The target is a DUF2283 domain-containing protein from Mycobacteriaceae: MDETPRATYAVDSDDPQYAGTIYTLHEFDDGSVLVSLEYADGSALEAGYLYAEEIDGLSESELLAEIDQAIRAAGLPSRGDTVTPS

We start from this minibinder: SEKEIRRLLSQIDELFEELKEKVRGDKKREDFLRRSRNLLKKARKEKIIRHKIIMLRFIRNAYRRLLKRVN

Co-folded model of the target and the binder:
Amino acid sequence: MDETPRATYAVDSDDPQYAGTIYTLHEFDDGSVLVSLEYADGSALEAGYLYAEEIDGLSESELLAEIDQAIRAAGLPSRGDTVTPS
Amino acid sequence: SEKEIRRLLSQIDELFEELKEKVRGDKKREDFLRRSRNLLKKARKEKIIRHKIIMLRFIRNAYRRLLKRVN
Repeated sequence: MDETPRATYAVDSDDPQYAGTIYTLHEFDDGSVLVSLEYADGSALEAGYLYAEEIDGLSESELLAEIDQAIRAAGLPSRGDTVTPS
Repeated sequence: SEKEIRRLLSQIDELFEELKEKVRGDKKREDFLRRSRNLLKKARKEKIIRHKIIMLRFIRNAYRRLLKRVN
């Protein structure tokens, strides 16, 4: 990440499918957000950006729901989903 | 799988070419594409296949959402 965010904060997921995963959110001056994931084994992943227009005006809870939806759509499995099929 | 990665990269390339024209003149949207392209470079270098696929899908999905907004 080469640009300096205007805010960075960590959020624990209360969703049982994501228990132990920490989101780190990097907010930039234009309102866009980079979503990073930190797994229980200490590995980290810069998952992707949410564009400012798509998250503008959302409450904190609405933003977290939008982030959860974006992550699920990208195929971050719940543990149940990945255990069943090979 | 390598097949899914190639498909995602092709989809991203197609979406990017379309977005590039439609966001021309909008600095915030152009900056978003620049940031996302830099993240794509990191995704291409990612050794953990599961992480690479998640990153690529996130980029493709974000491009689809932006394209829907600008059309």

All structures and binding effects here are computed predictions, not experimental findings.

The first variant, R57F, scores far below the starting design. Arg57, on the binder's third helix, rests against the target's Ala74, but with phenylalanine there the model cannot place the binder reliably. A flexible, charged side chain may suit this spot better than a rigid ring, though we have no new contacts to confirm that.

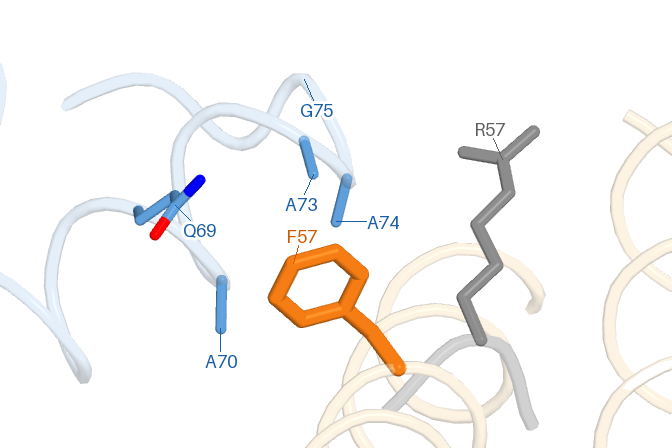
R57F, with the old side chain in gray, the new one in orange, and target residues including Ala73 and Ala74 in blue. Here and below, any dashes link polar atoms that lie close in one sampled model; the text goes by what most predictions agree on, which may be fewer bonds.

With M55Q, also on the third helix, predicted binding is greatly improved. Methionine lies against the target's Leu45. Glutamine keeps that contact and adds a hydrogen bond to the backbone of target Glu46, in a strand. The likely advantage is that an amide of similar reach can satisfy a backbone group where methionine cannot. Elsewhere, binder Arg50 and His51 gain hydrogen bonds to target Gln17 and Tyr39, while the second helix gives up some contact with target Glu3 and Asp30. This variant becomes the incumbent, the design we build on.

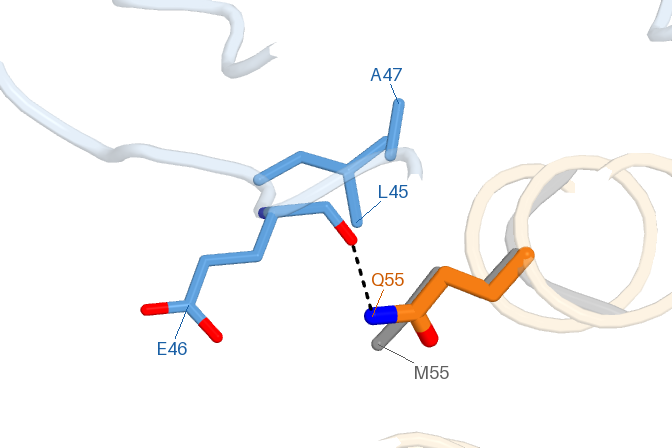
M55Q beside target Leu45, Glu46 and Ala47.

R65H is predicted to be strongly deleterious. Arg65, further along the same helix, forms a salt bridge with the target's Glu54. Histidine instead meets target Tyr49, and the binder sits differently. A short, mostly neutral ring probably cannot replace a charge pair that helps orient the helix.

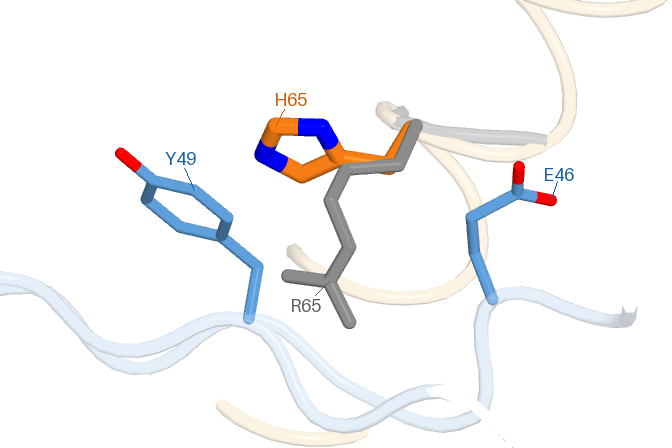
R65H near target Glu46 and Tyr49, with the old binder laid onto the new pose.

On the second helix, K42R scores below the incumbent. Lysine pairs with the target's Glu46; arginine keeps that salt bridge and also reaches target Met1 and Asp2. However, the hydrogen bonds from binder Arg50 and His51 disappear. Contacts with the tip of the target chain may be poor compensation.

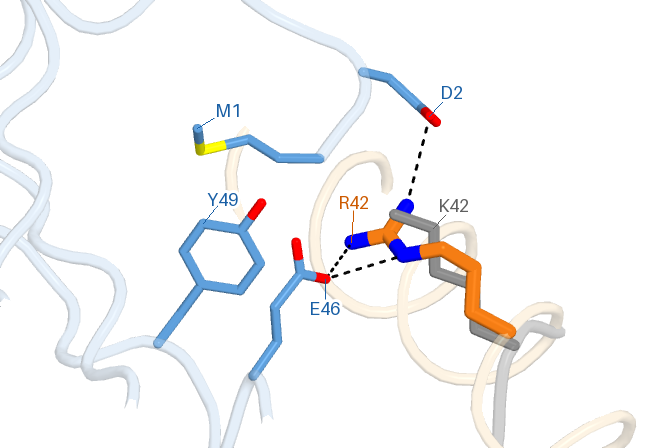
K42R with target Met1, Asp2, Glu46 and Tyr49.

The next variant combines L39Y and F58M, and predicted binding is reduced. On the second helix, Leu39 touches the target's Tyr49, and tyrosine adds hydrogen bonds to the target backbone from Glu46 to Gly48. On the third, Phe58 fills a broad hydrophobic patch, where methionine loses touch with target Val35, Tyr49, Leu50 and Ile71. That looks costly, but this variant alone cannot separate the replacements.

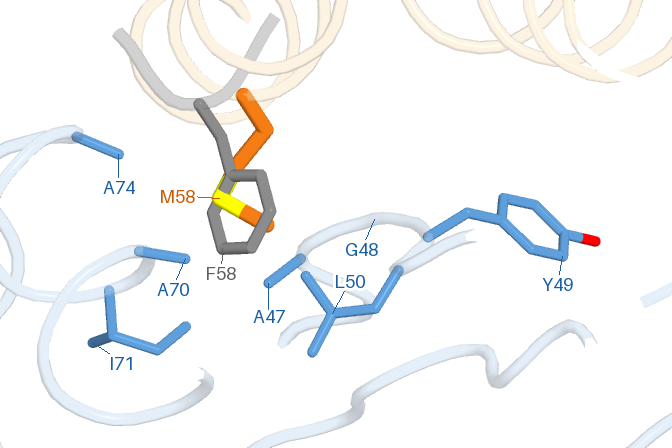
F58M among target residues including Tyr49, Leu50, Ala70 and Ile71.

D31R together with H51K is predicted to be deleterious. Asp31, on the second helix, has no lasting partner, whereas arginine forms salt bridges with the target's Glu3, Asp29 and Asp30. On the third helix, lysine stays against target Leu45 but trades histidine's contact with target Tyr39 for a hydrogen bond to the backbone of target Ala44. The added charge pairs are not enough, and we keep the incumbent.

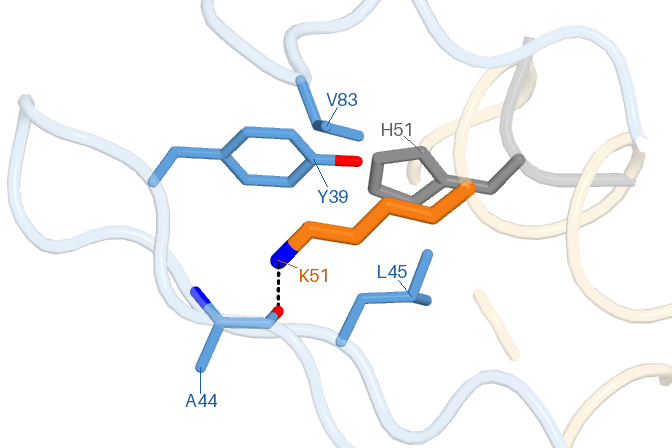
H51K near target Tyr39, Ala44 and Leu45.

Pairing S36M with L39Y on the second helix scores below the incumbent. Ser36 has no stable contact, and methionine only grazes the target's Tyr49. The new tyrosine lies against target Glu46, leaving behind leucine's contact with target Tyr49. Binder Arg35 also loses its salt bridge to target Asp30, so the larger side chains may together unsettle this helix's fit.

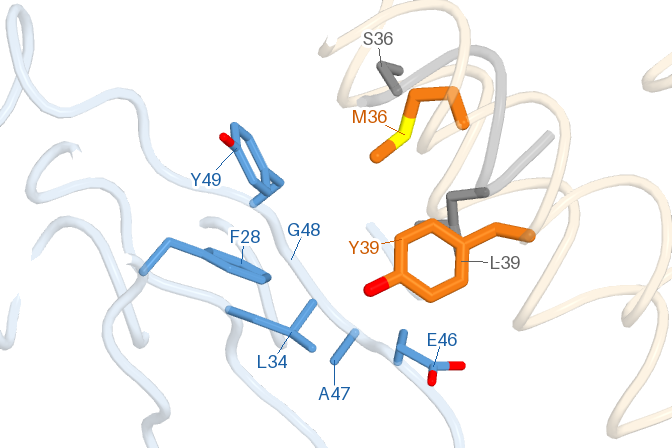
L39Y and S36M with target residues including Leu34, Glu46 and Tyr49.

R69H, near the end of the third helix, reduces predicted binding. Arginine lies along the target's Glu53 and Glu54, while histidine touches target Tyr51 and Glu53. The hydrogen bonds from binder Arg50 and His51 are lost too. A long, positive side chain plausibly suits this acidic stretch better.

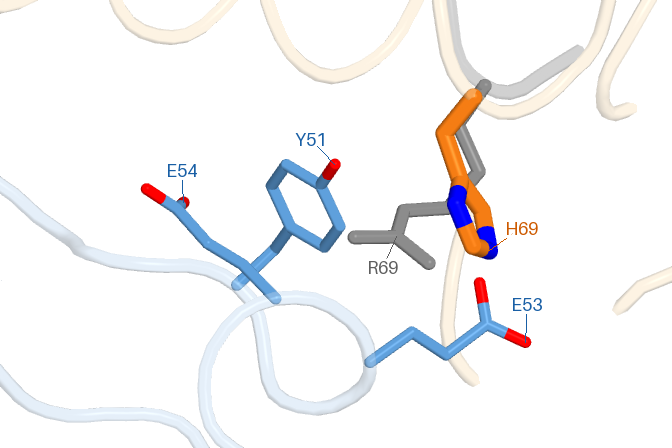
R69H beside target Tyr51, Glu53 and Glu54.

Now F58M comes alone, and it scores below the incumbent. Methionine still reaches the target's Ala47, Gly48, Ala70 and Ala74, but no longer Val35, Tyr49, Leu50 or Ile71. This time the loss belongs to one replacement. Small target residues seem to leave a hollow that a broad ring fills better than a slender chain.

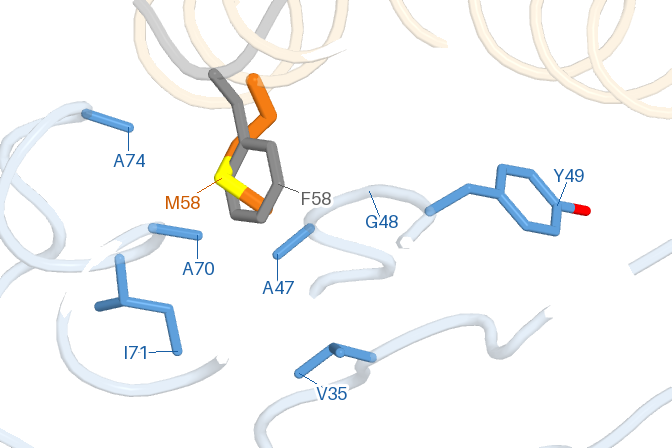
F58M with target residues including Val35, Ala47, Gly48 and Ala74.

Predicted binding is also reduced by R29Q, on the second helix. Arginine forms a salt bridge with the target's Glu53, whereas glutamine leans on target Tyr51. Giving up a positive charge beside an acidic surface is the likely cost.

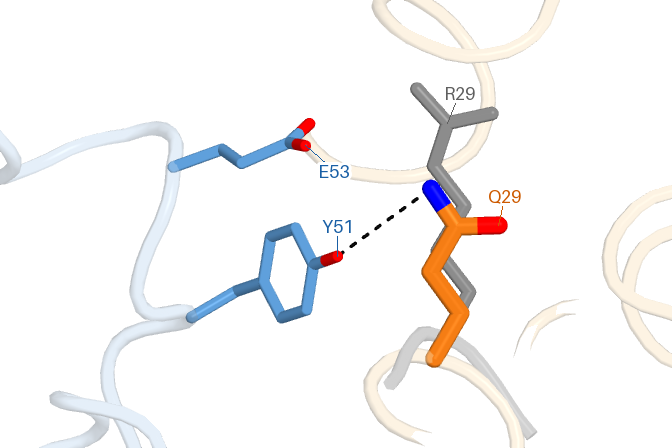
R29Q near target Tyr51 and Glu53.

R65Y scores far below the incumbent. Arginine's salt bridge to the target's Glu54 is no longer possible, and no dependable placement of the binder emerges. Histidine and tyrosine have both fared badly here, which suggests that the position needs arginine's charge, its reach, or both.

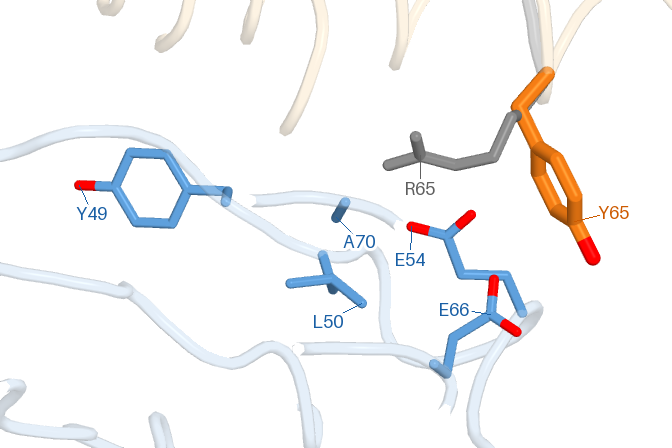
R65Y laid onto the earlier design's pose, near target residues including Glu54 and Glu66.

D31R by itself is predicted to be beneficial. Where aspartate had no regular partner, arginine forms a salt bridge with the target's Asp30. Reversing a negative charge makes sense against so acidic a target, and the result points to H51K as the liability in the earlier pair. The incumbent now carries M55Q and D31R.

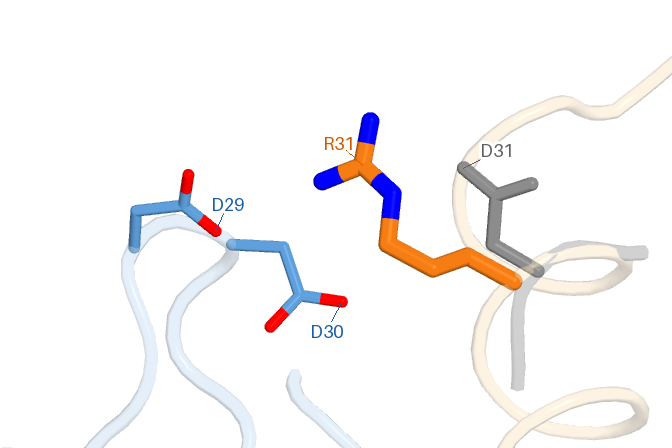
D31R beside target Asp29 and Asp30.

With R64E, on the third helix, predicted binding is essentially unchanged. Neither side chain keeps contact with the target, which probably explains why this charge reversal is tolerated, although binder Arg31 loses its salt bridge to target Asp30. The replacement is not kept.

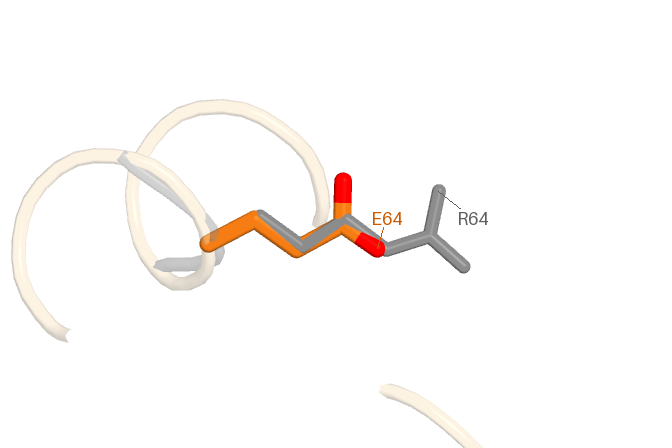
R64E, with no target residue close enough to be drawn.

L39Y alone scores below the incumbent. Tyrosine keeps leucine's contact with the target's Tyr49 and adds hydrogen bonds to the backbone of target Glu46 and Ala47. Meanwhile, binder Arg31 parts from target Asp30. Accommodating the ring may cost more along the helix than it gains locally.

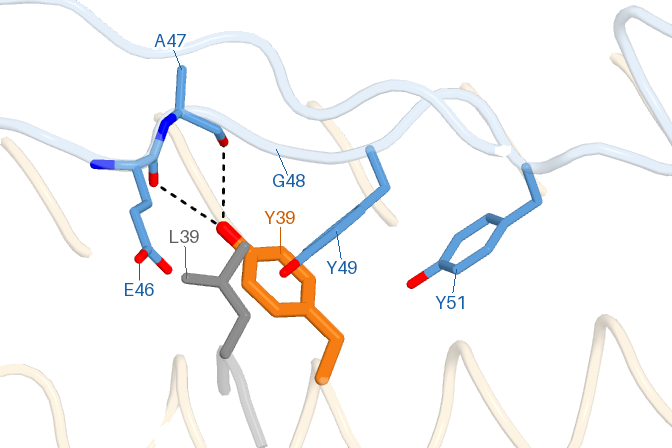
L39Y alongside target Glu46, Ala47, Gly48 and Tyr49.

L39Y combined with N61H improves predicted binding. Tyrosine again bonds to the backbone of the target's Glu46 and lies over target Gly48 and Tyr49. On the third helix, Asn61 had a hydrogen bond to the backbone of target Ala73; histidine instead nestles against target Gln69, Ala70 and Ala73. The salt bridges rearrange as well: binder Lys28 reaches target Asp56, and binder Arg31 takes over target Glu53 from binder Arg29.

Since L39Y alone was deleterious on this same incumbent, N61H makes the difference, perhaps through its broader contact with the target helix. We cannot tell whether it needs the tyrosine. Both replacements enter the incumbent.

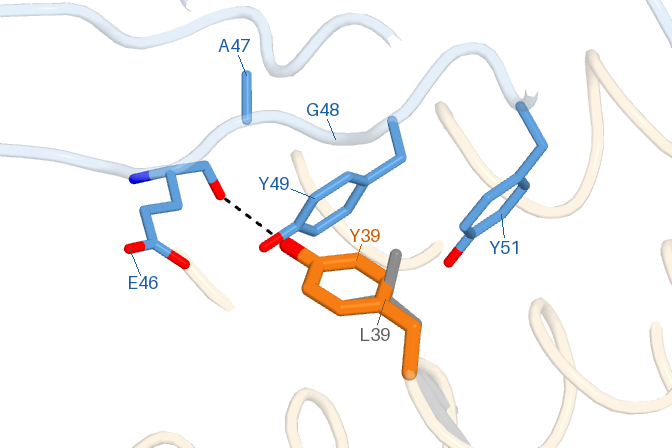
L39Y near target Glu46, Gly48 and Tyr49, with the old binder laid onto the new pose.

On this background, S36M is predicted to be neutral. Serine just brushes the target's Tyr51 and methionine makes fuller contact, while binder Phe58 loses touch with target Val35. The extra bulk brings no evident net gain, so serine stays.

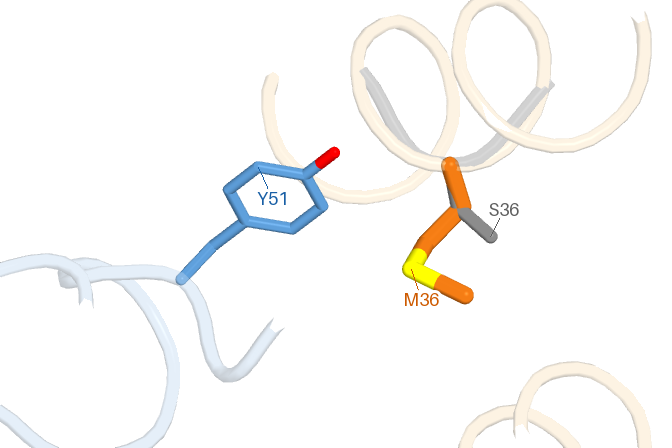
S36M beside target Tyr51.

Y63M scores about level with the incumbent and is set aside. Neither residue at this third-helix position engages the target consistently, so the interface presumably has little to gain or lose.

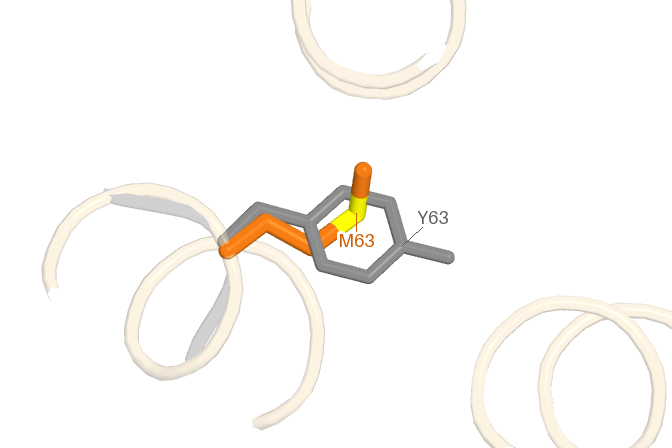
Y63M, with no target residue near enough to show.

R69M is predicted to be deleterious. In the incumbent, Arg69 donates a hydrogen bond to the backbone of the target's Glu54. Methionine cannot, and only skims target Glu53 and Glu54; binder Lys28 also loses its salt bridge to target Asp56. As with histidine earlier, removing a long, positive side chain seems to be the problem.

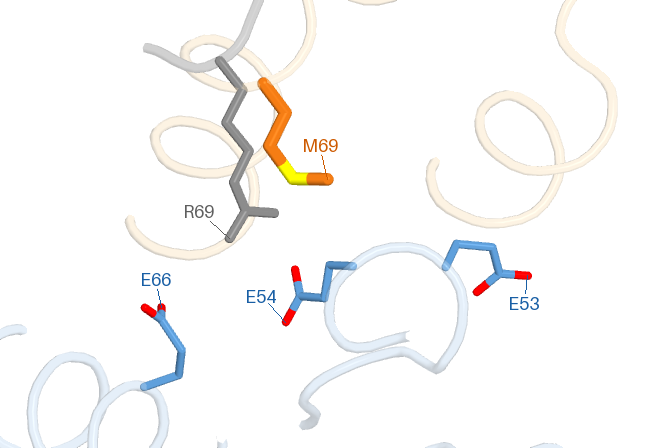
R69M near target Glu53, Glu54 and Glu66.

The best design overall therefore carries D31R, L39Y, M55Q and N61H. It scores far above the start, and its interface is predicted with confidence.

Here is its sequence: SEKEIRRLLSQIDELFEELKEKVRGDKKRERFLRRSRNYLKKARKEKIIRHKIIQLRFIRHAYRRLLKRVN

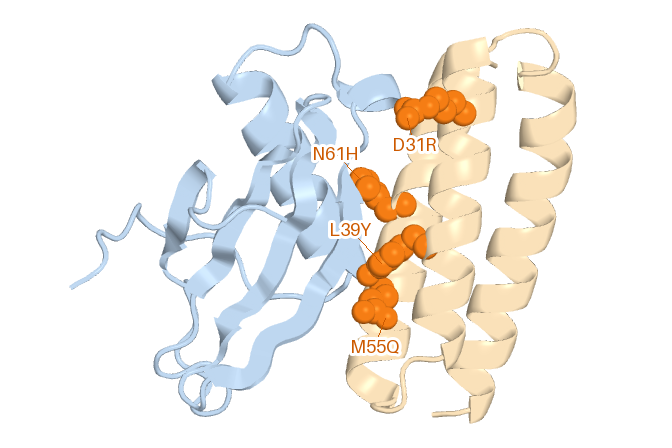
The whole final complex, with the target in pale blue, the binder in pale orange, and the side chains changed by D31R, L39Y, M55Q and N61H as orange spheres.

So what does this target want? At the centre, the predictions favor a broad hydrophobic ring, the binder's Phe58, between the target strand from Ala47 to Leu50 and the helix bearing Ala70. Nearby, they favor Gln55, whose amide reaches the backbone of target Glu46, with binder His51 and Ile54 covering target Leu45. They also favor His61 against the target helix, at least in the company of binder Tyr39.

Around that centre, the predictions favor long, positive side chains facing the target's acids. In the final model, binder Lys28 pairs with target Asp56, Arg31 with Glu53, Arg35 with Asp30 and Glu53, and Arg65 with Glu66, while Arg69 bonds to the backbone of Glu54. Binder positions 36, 63 and 64 tolerate the single replacements tried.

The predictions argue most strongly against the rings tried in place of binder Arg57 and Arg65. They also disfavor slimming Phe58, removing the charge at 29 or 69, arginine at 42, probably lysine at 51, and tyrosine at 39 without His61. An added hydrogen bond or salt bridge has to be weighed against what the rest of the interface gives up.